The target is S-crystallin 2, a cephalopod lens protein related to the glutathione S-transferases. Its binding site spans several helices and loops and mixes aromatic and sulfur-containing side chains with charged ones.

Target sequence: MPSYTLHYFNHRGRAEICRMLFAAAGVQYNDRRVDCSEWTGMRNQMPCSMMPMLEIDNRHQIPQSMAIARYLAREFGFHGRNNLDMARVDFISDCFYDILDDYLRMYHDKDGRMMFQRSYDNGSSSERRMRFQETCRRILPFMERTLEMRNGGNQFFMGDQMTMADLMCYCALENPLTDDTSMLSSYPKLQALRNRVMSHMKMSPYLKSRSSTDF

Starting minibinder, 63 residues: MISEKMLRRMRRIIWYIYMYLLSRGYADVEIPEEQVNYYMEDFNDDEKRVFLRMLREKLKERR

Backbone model:
């Protein structure tokens, strides 16, 4: 059985999808929560100078949160059963990732150069907030319809089996929902889906035991 | 009174400022005023006062 170490800050952030995949699978791993000061010493030793990073068997290092998530989803059976279903899981997950990414970018510094490469040429915090809101206005109705059309909206995105797509819907919206508890009032099927994730036998104990973090 | 939602937002911003300074080796350097003003552009006077106090406290942890 492989050993896994997931390196990230003490945040949900971009790593939470990976942690949720481990929990859904019931697979043990080392959840390495890296301090800010610790990170500055480690940064040049990491591939692409980035987190999250998954280490497998103390040898293989995979950066990029969604690459890690897809790897884990394939290993644990949360990605779909055939090539077309995998593409469907991917597009749903990537739509929710766009929401997550825009949300977190609202907190980047003035030049968008946080600890990553420059993401924006120049933008005010108001402009980044508007971009996040526009992304939500585009993606949420599309995802609500996608859920409804696929299975009447009464199961998971791919049917009776939970996948990475459902986990991504849950974690990508956590921070926005703490800012605006009515965010999903027009999207009752998405809200019900998030409740199904919270009630899932493997997810419920994980979500109840998580430490509170600002991100 | 500053809401818990606003305090959480302030803590998130301060974390990013702290990471920015650490990544640039600014442990002993003052924060660029323009960078701080950027984050405070929506804050009222009470929020600015609370935010700047929280920021100063966090930056003492660099040592």
């Amino acid at each position: 059985m492989p050993s896994y170490t997931l390196h990230y800050f003490n945040h949900r952030g971009r790593a939470e999808i990976c942690r949720m995949l481990f929990a859904a699978a019931g697979v043990q791993y080392n959840d390495r929560r890296v301090d800010c000061s610790e990170w500055t010493g480690m940064r040049n030793q990491m591939p692409c100078s980035m987190m999250p990073m998954l280490e497998i068997d103390n040898r293989h290092q995979i950066p990029q949160s969604m690459a890690i998530a897809r790897y884990l989803a394939r290993e644990f059976g949360f990605h779909g059963r055939n090539n077309l279903d995998m593409a469907r899981v991917d597009f749903i997950s990537d739509c929710f990732y766009d929401i997550l990414d825009d949300y977190l970018r609202m907190y980047h510094d003035k030049d968008g150069r946080m600890m990553f490469q420059r993401s924006y040429d120049n933008g005010s915090s108001s402009e980044r907030r508007m971009r996040f809101q526009e992304t939500c206005r585009r993606i949420l109705p599309f995802m609500e319809r996608t859920l409804e059309m696929r299975n009447g909206g009464n199961q998971f995105f791919m049917g009776d089996q939970m996948t990475m797509a459902d986990l991504m819907c849950y974690c990508a919206l956590e921070n926005p929902l703490t800012d605006d508890t009515s965010m999903l009032s027009s999207y009752p099927k998405l809200q019900a889906l998030r409740n199904r994730v919270m009630s899932h036998m493997k997810m419920s104990p994980y979500l109840k035991s998580r430490s509170s973090t600002d991100f | 009174m500053i809401s818990e939602k606003m305090l959480r937002r302030m803590r998130r911003i301060i974390w990013y400022i702290y990471m920015y300074l650490l990544s640039r080796g600014y442990a002993d350097v003052e924060i660029p005023e323009e960078q701080v003003n950027y984050y405070m552009e929506d804050f009222n006077d009470d929020e600015k006062r609370v935010f700047l106090r929280m920021l100063r406290e966090k930056l003492k942890e660099r040592r």

All structures and binding effects here are model predictions, so experiments might show something different. Each variant was compared with the template, meaning the best design so far.

The first variant was Y20F/Q35L/E41K. Binder Y20 in helix 1 and Q35 in helix 2 rested against target D109, while loop residue E41 hydrogen-bonded to target S125 and S126. Predicted binding was sharply reduced, and no reliable pose emerged. Losing polar groups may have hurt, but the three effects could not be separated.

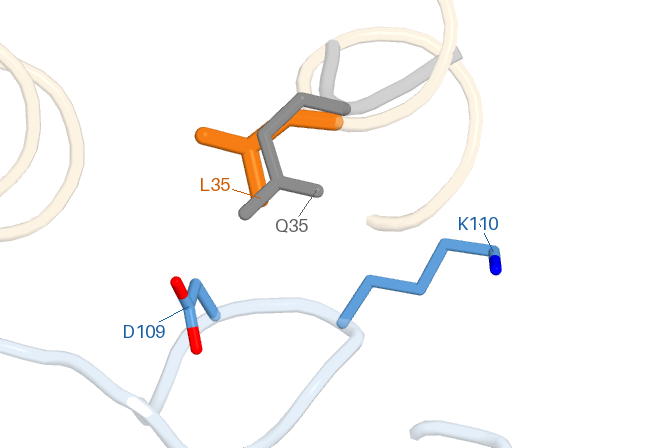
Q35L overlaid on the template pose near target D109 and K110, with the old side chain gray, the new one orange and target residues blue. Throughout, dashed lines are the polar contacts of just the one model drawn; only those that persist from model to model count as bonds in the text.

Y18F/Y38S changed two binder tyrosines. Y18 touched target C36, and Y38 lay against target D109, K110, S124 and S125, hydrogen-bonding to R128 and the S125 backbone. This variant was predicted to bind far more weakly and could not be placed confidently. Perhaps a small, neutral serine offered too little in exchange for those contacts.

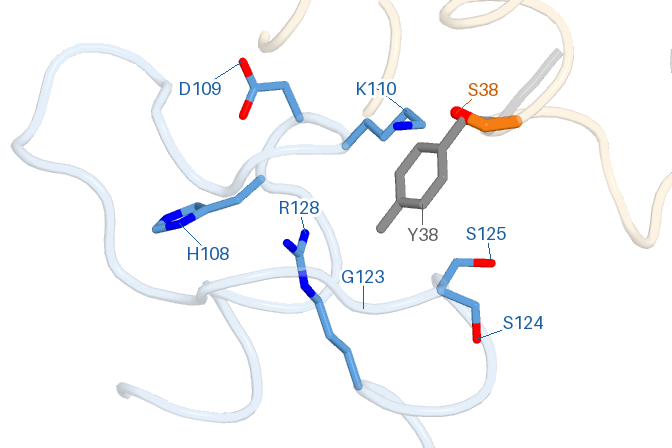
Y38S on the template pose, near target K110, S124, S125 and R128.

M19E/Q35R/Y38E revisited the two helix 2 positions and replaced binder M19, which nestled among target F9, C36, W39 and M115. Predicted binding was reduced. The pose was uncertain, but a charge in that hydrophobic patch was a plausible cost.

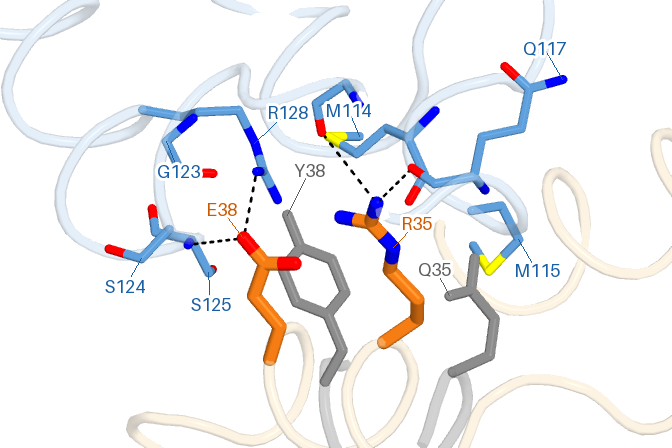
Y38E and Q35R with target M114, M115, S125 and R128.

Next came M19L/S23D/N44T. Besides that same methionine, it changed binder S23, which only grazed target T40 and R43, and N44, a loop residue without a lasting contact. Predicted binding improved, and this became the template. L19 kept target F9 and C36, D23 formed a salt bridge with target R43, and T44 made no steady contact. The new charge pair beside a still hydrophobic patch probably helped, although no mutation was tested alone.

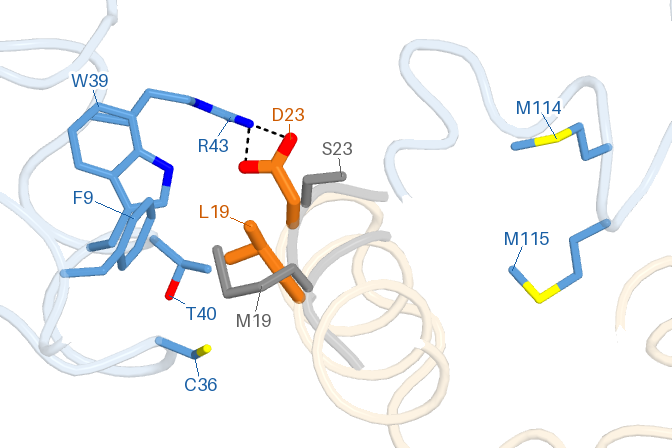
M19L and S23D with target F9, C36, W39 and R43.

In K5D/R11Y/L21F, all three mutations fell in helix 1. K5 had hydrogen-bonded to the backbone of target D179, R11 had paired with target D214, and L21 had touched target M115 and F116. The combination was expected to reduce affinity greatly. With no dependable pose, I can only suspect the lost salt bridge and an acid placed beside D179.

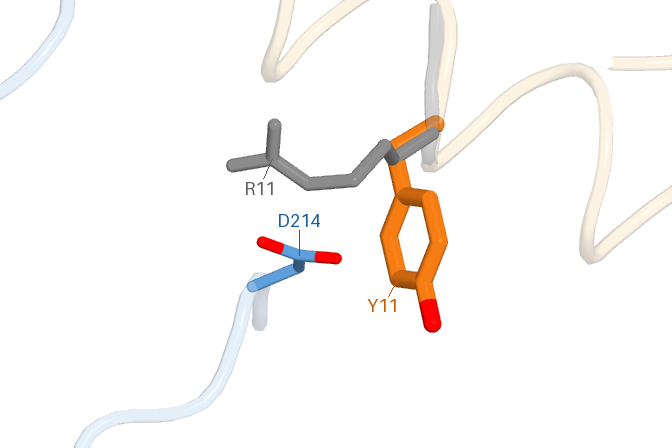
R11Y overlaid on the template pose beside target D214.

K5V/Y38D replaced that lysine again, along with binder Y38, which now lay against target M114, S124 and S125. The pair was predicted to boost binding and was carried forward. V5 still touched target D179, while D38 kept a hydrogen bond to the target S125 backbone and gained a salt bridge with R128. A short acid seemed to suit this spot, though the valine may have contributed.

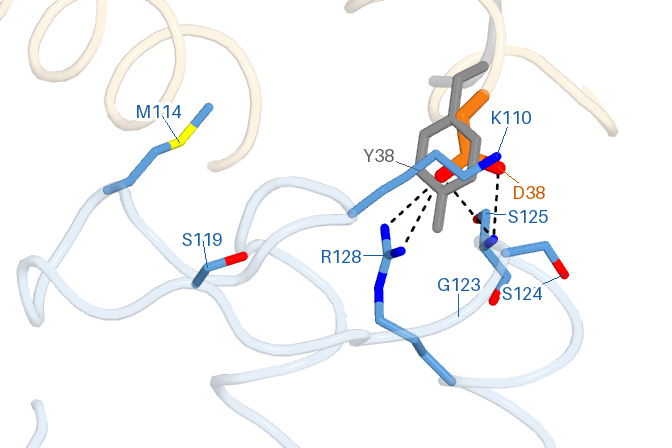
Y38D with target K110, S124, S125 and R128.

R9V/D23E altered binder R9, which leaned on target Y107 near the like-charged R129, and D23, the partner of target R43. Predicted binding fell steeply, leaving no trustworthy pose. Valine may have been too short to reach Y107, or glutamate too long for the existing salt bridge geometry.

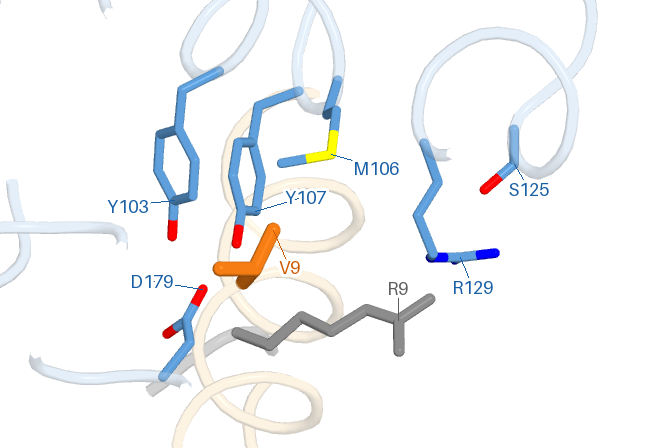
R9V on the template pose, near target Y107 and R129.

R12I/Q35Y followed. Binder R12 hydrogen-bonded to target Y103, N175 and the D214 backbone and paired with D179, close to the target's own R12. Binder Q35 by now had no steady contact. The variant was predicted to bind more tightly and became the template. I12 packed against target Y107 and F215, Y35 reached target M115 and F116, and binder R8 took over the bonds to Y103 and N175. The design apparently gained hydrophobic packing while keeping its polar network.

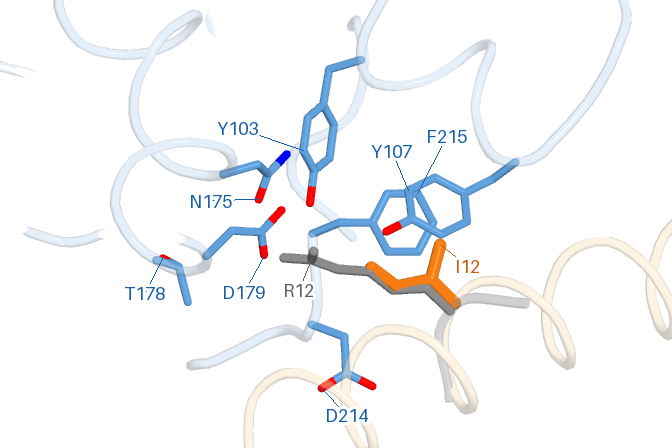
R12I among target Y103, Y107, N175, D179 and F215.

Y18E/L19Q/Y35M changed binder Y18 on target C36, L19 on target F9, C36 and W39, and the newly added Y35. Predicted binding was much reduced. No convincing pose remained, but polar side chains were probably a poor match for the surface around C36.

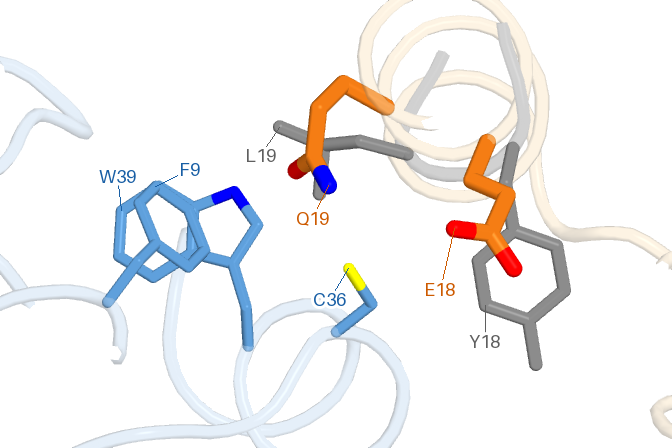
L19Q and Y18E on the template pose, facing target F9, C36 and W39.

R8Q/L22E replaced binder R8, now bonded to target Y103, N175, D179 and the D214 backbone, and L22, another neighbor of target C36. It was predicted to diminish binding severely, and its placement was unreliable. Glutamine cannot form the salt bridge to D179, and a charge near C36 may have added to the cost.

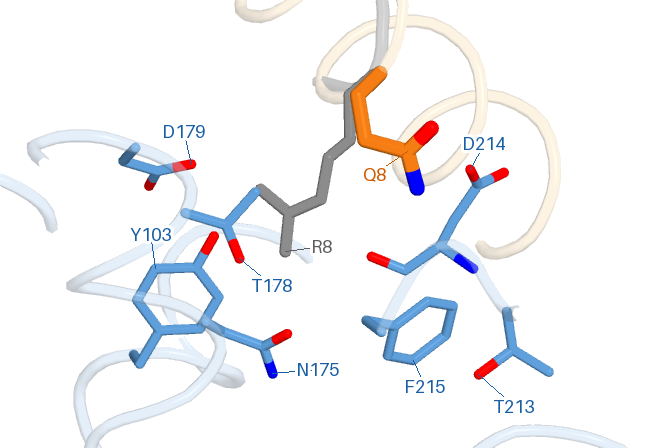
R8Q on the template pose, near target Y103, N175, D179 and D214.

I12F/D42L altered binder I12, against target Y107 and F215, and loop residue D42, which paired with target R129. Expected affinity dropped markedly, with no clear pose. Crowding by the ring or loss of the salt bridge could have been responsible.

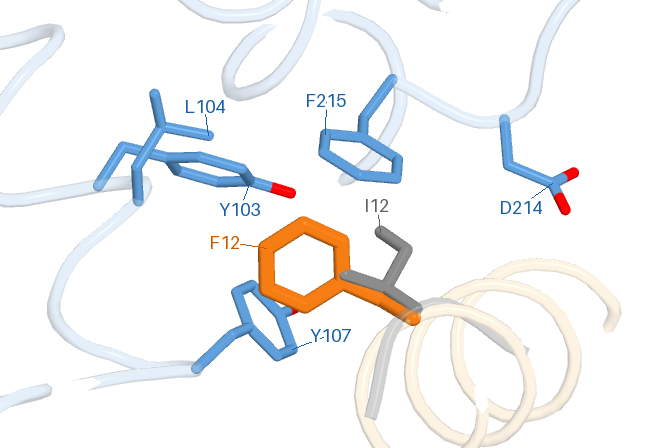
I12F overlaid on the template pose by target Y107 and F215.

Then came Y26L/V36L/Y39I. Binder Y26 touched target F116, V36 had no regular partner, and Y39 lay on target Y107 and M114 while bonding to the Y107 backbone. Much weaker binding was predicted, and the pose was unresolved. The aliphatic replacements may have lacked the reach of the two tyrosines.

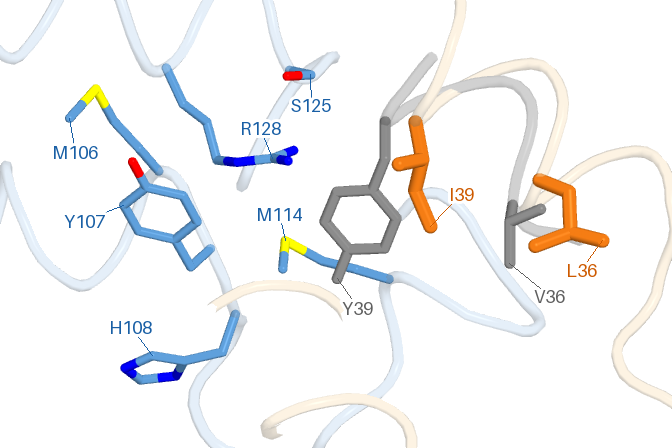
Y39I and V36L on the template pose, near target Y107, H108 and M114.

R9K/I12R changed two binder residues resting on target Y107, restoring the original arginine at position 12. Predicted binding was reduced. K9 hardly reached the target, and binder R12 reclaimed target Y103 and N175 as binder R8 lost them. The two arginines seemed to compete for one site, though lost packing at position 9 may also have mattered.

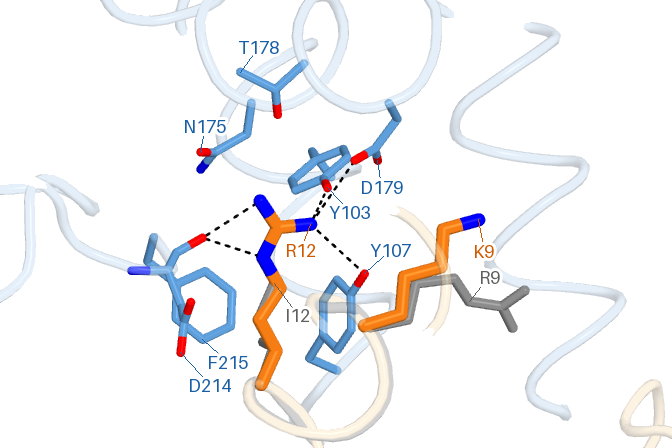
I12R and R9K with target Y103, Y107, N175 and D179.

W15H/N37D replaced binder W15, which spanned target F9, H11, C36 and F215, and N37, which had no stable contact. The pair was expected to reduce affinity substantially. H15 hydrogen-bonded to target H11 and kept F215 but lost F9 and C36, while D37 found no partner. The smaller ring probably covered too little hydrophobic surface.

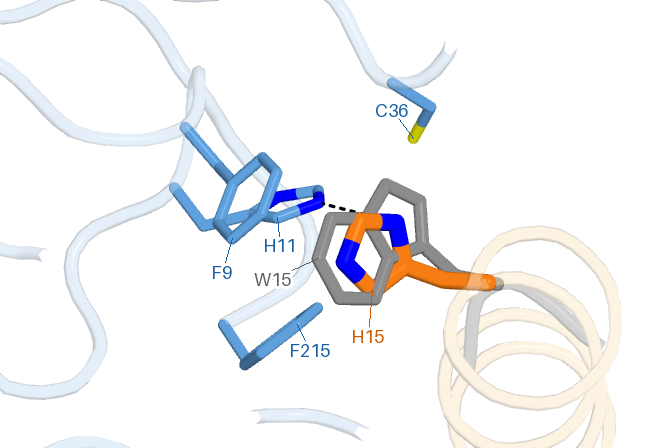
W15H with target F9, H11, C36 and F215.

I13H was a single mutation at a helix 1 residue touching target Y107. It was expected to enhance affinity and was kept. H13 still touched Y107, binder L22 gained contact with target S37, and binder Y39 lost its bond to the Y107 backbone. These small shifts did not clearly explain the gain.

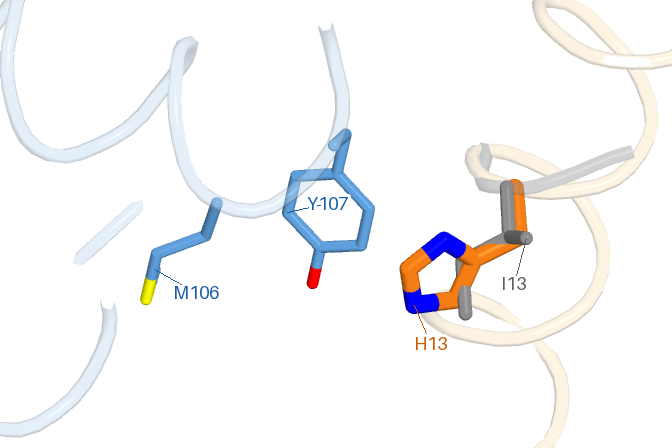
I13H beside target M106 and Y107.

D23H/E41K exchanged two binder acids, D23 paired with target R43 and E41 bonded to target S126. Predicted binding was greatly reduced, with no credible pose. Losing the salt bridge was a likely cause, but E41K had also been in the first variant and may have shared the blame.

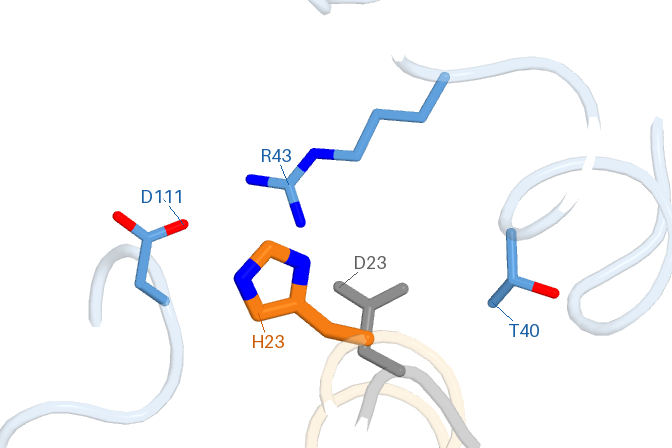
D23H on the template pose, near target T40, R43 and D111.

The best design was therefore the I13H variant, carrying K5V/R12I/I13H/M19L/S23D/Q35Y/Y38D/N44T overall. Its modelled interface was confident, and it was predicted to bind far more tightly than the start.

Final sequence: MISEVMLRRMRIHIWYIYLYLLDRGYADVEIPEEYVNDYMEDFTDDEKRVFLRMLREKLKERR

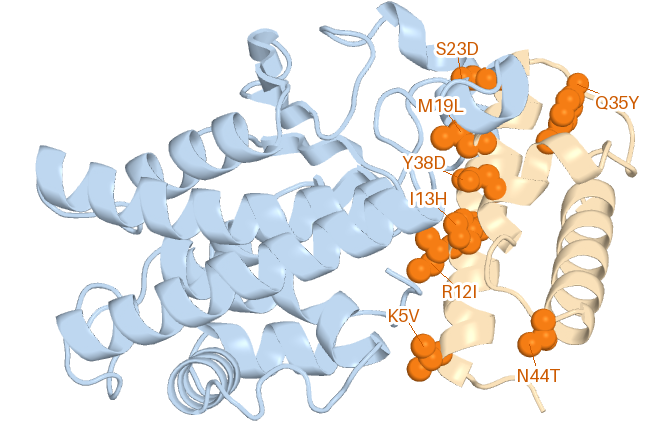
The final complex, with the target pale blue, the binder pale orange and the mutated side chains as orange spheres.

The predictions favored a binder whose first helix carried most of the interface. That meant a large aromatic at 15 and hydrophobic residues at 18, 19 and 22 over the target's F9 and C36 patch, with binder R9, I12 and H13 around target Y107. Binder L21, Y35 and Y39 covered target M114 to F116. Around this packing, the preferred design set arginines at 8 and 11 against target D179 and D214, aspartate at 23 against target R43, and acids at 38 and 41 by target S124 to S126.

The changes to avoid, mostly inferred from combined mutations, were polar residues on the C36 patch, a smaller ring at 15, phenylalanine or a competing arginine at 12, shorter residues at 9, and removal of the charges at 8, 11 and 23.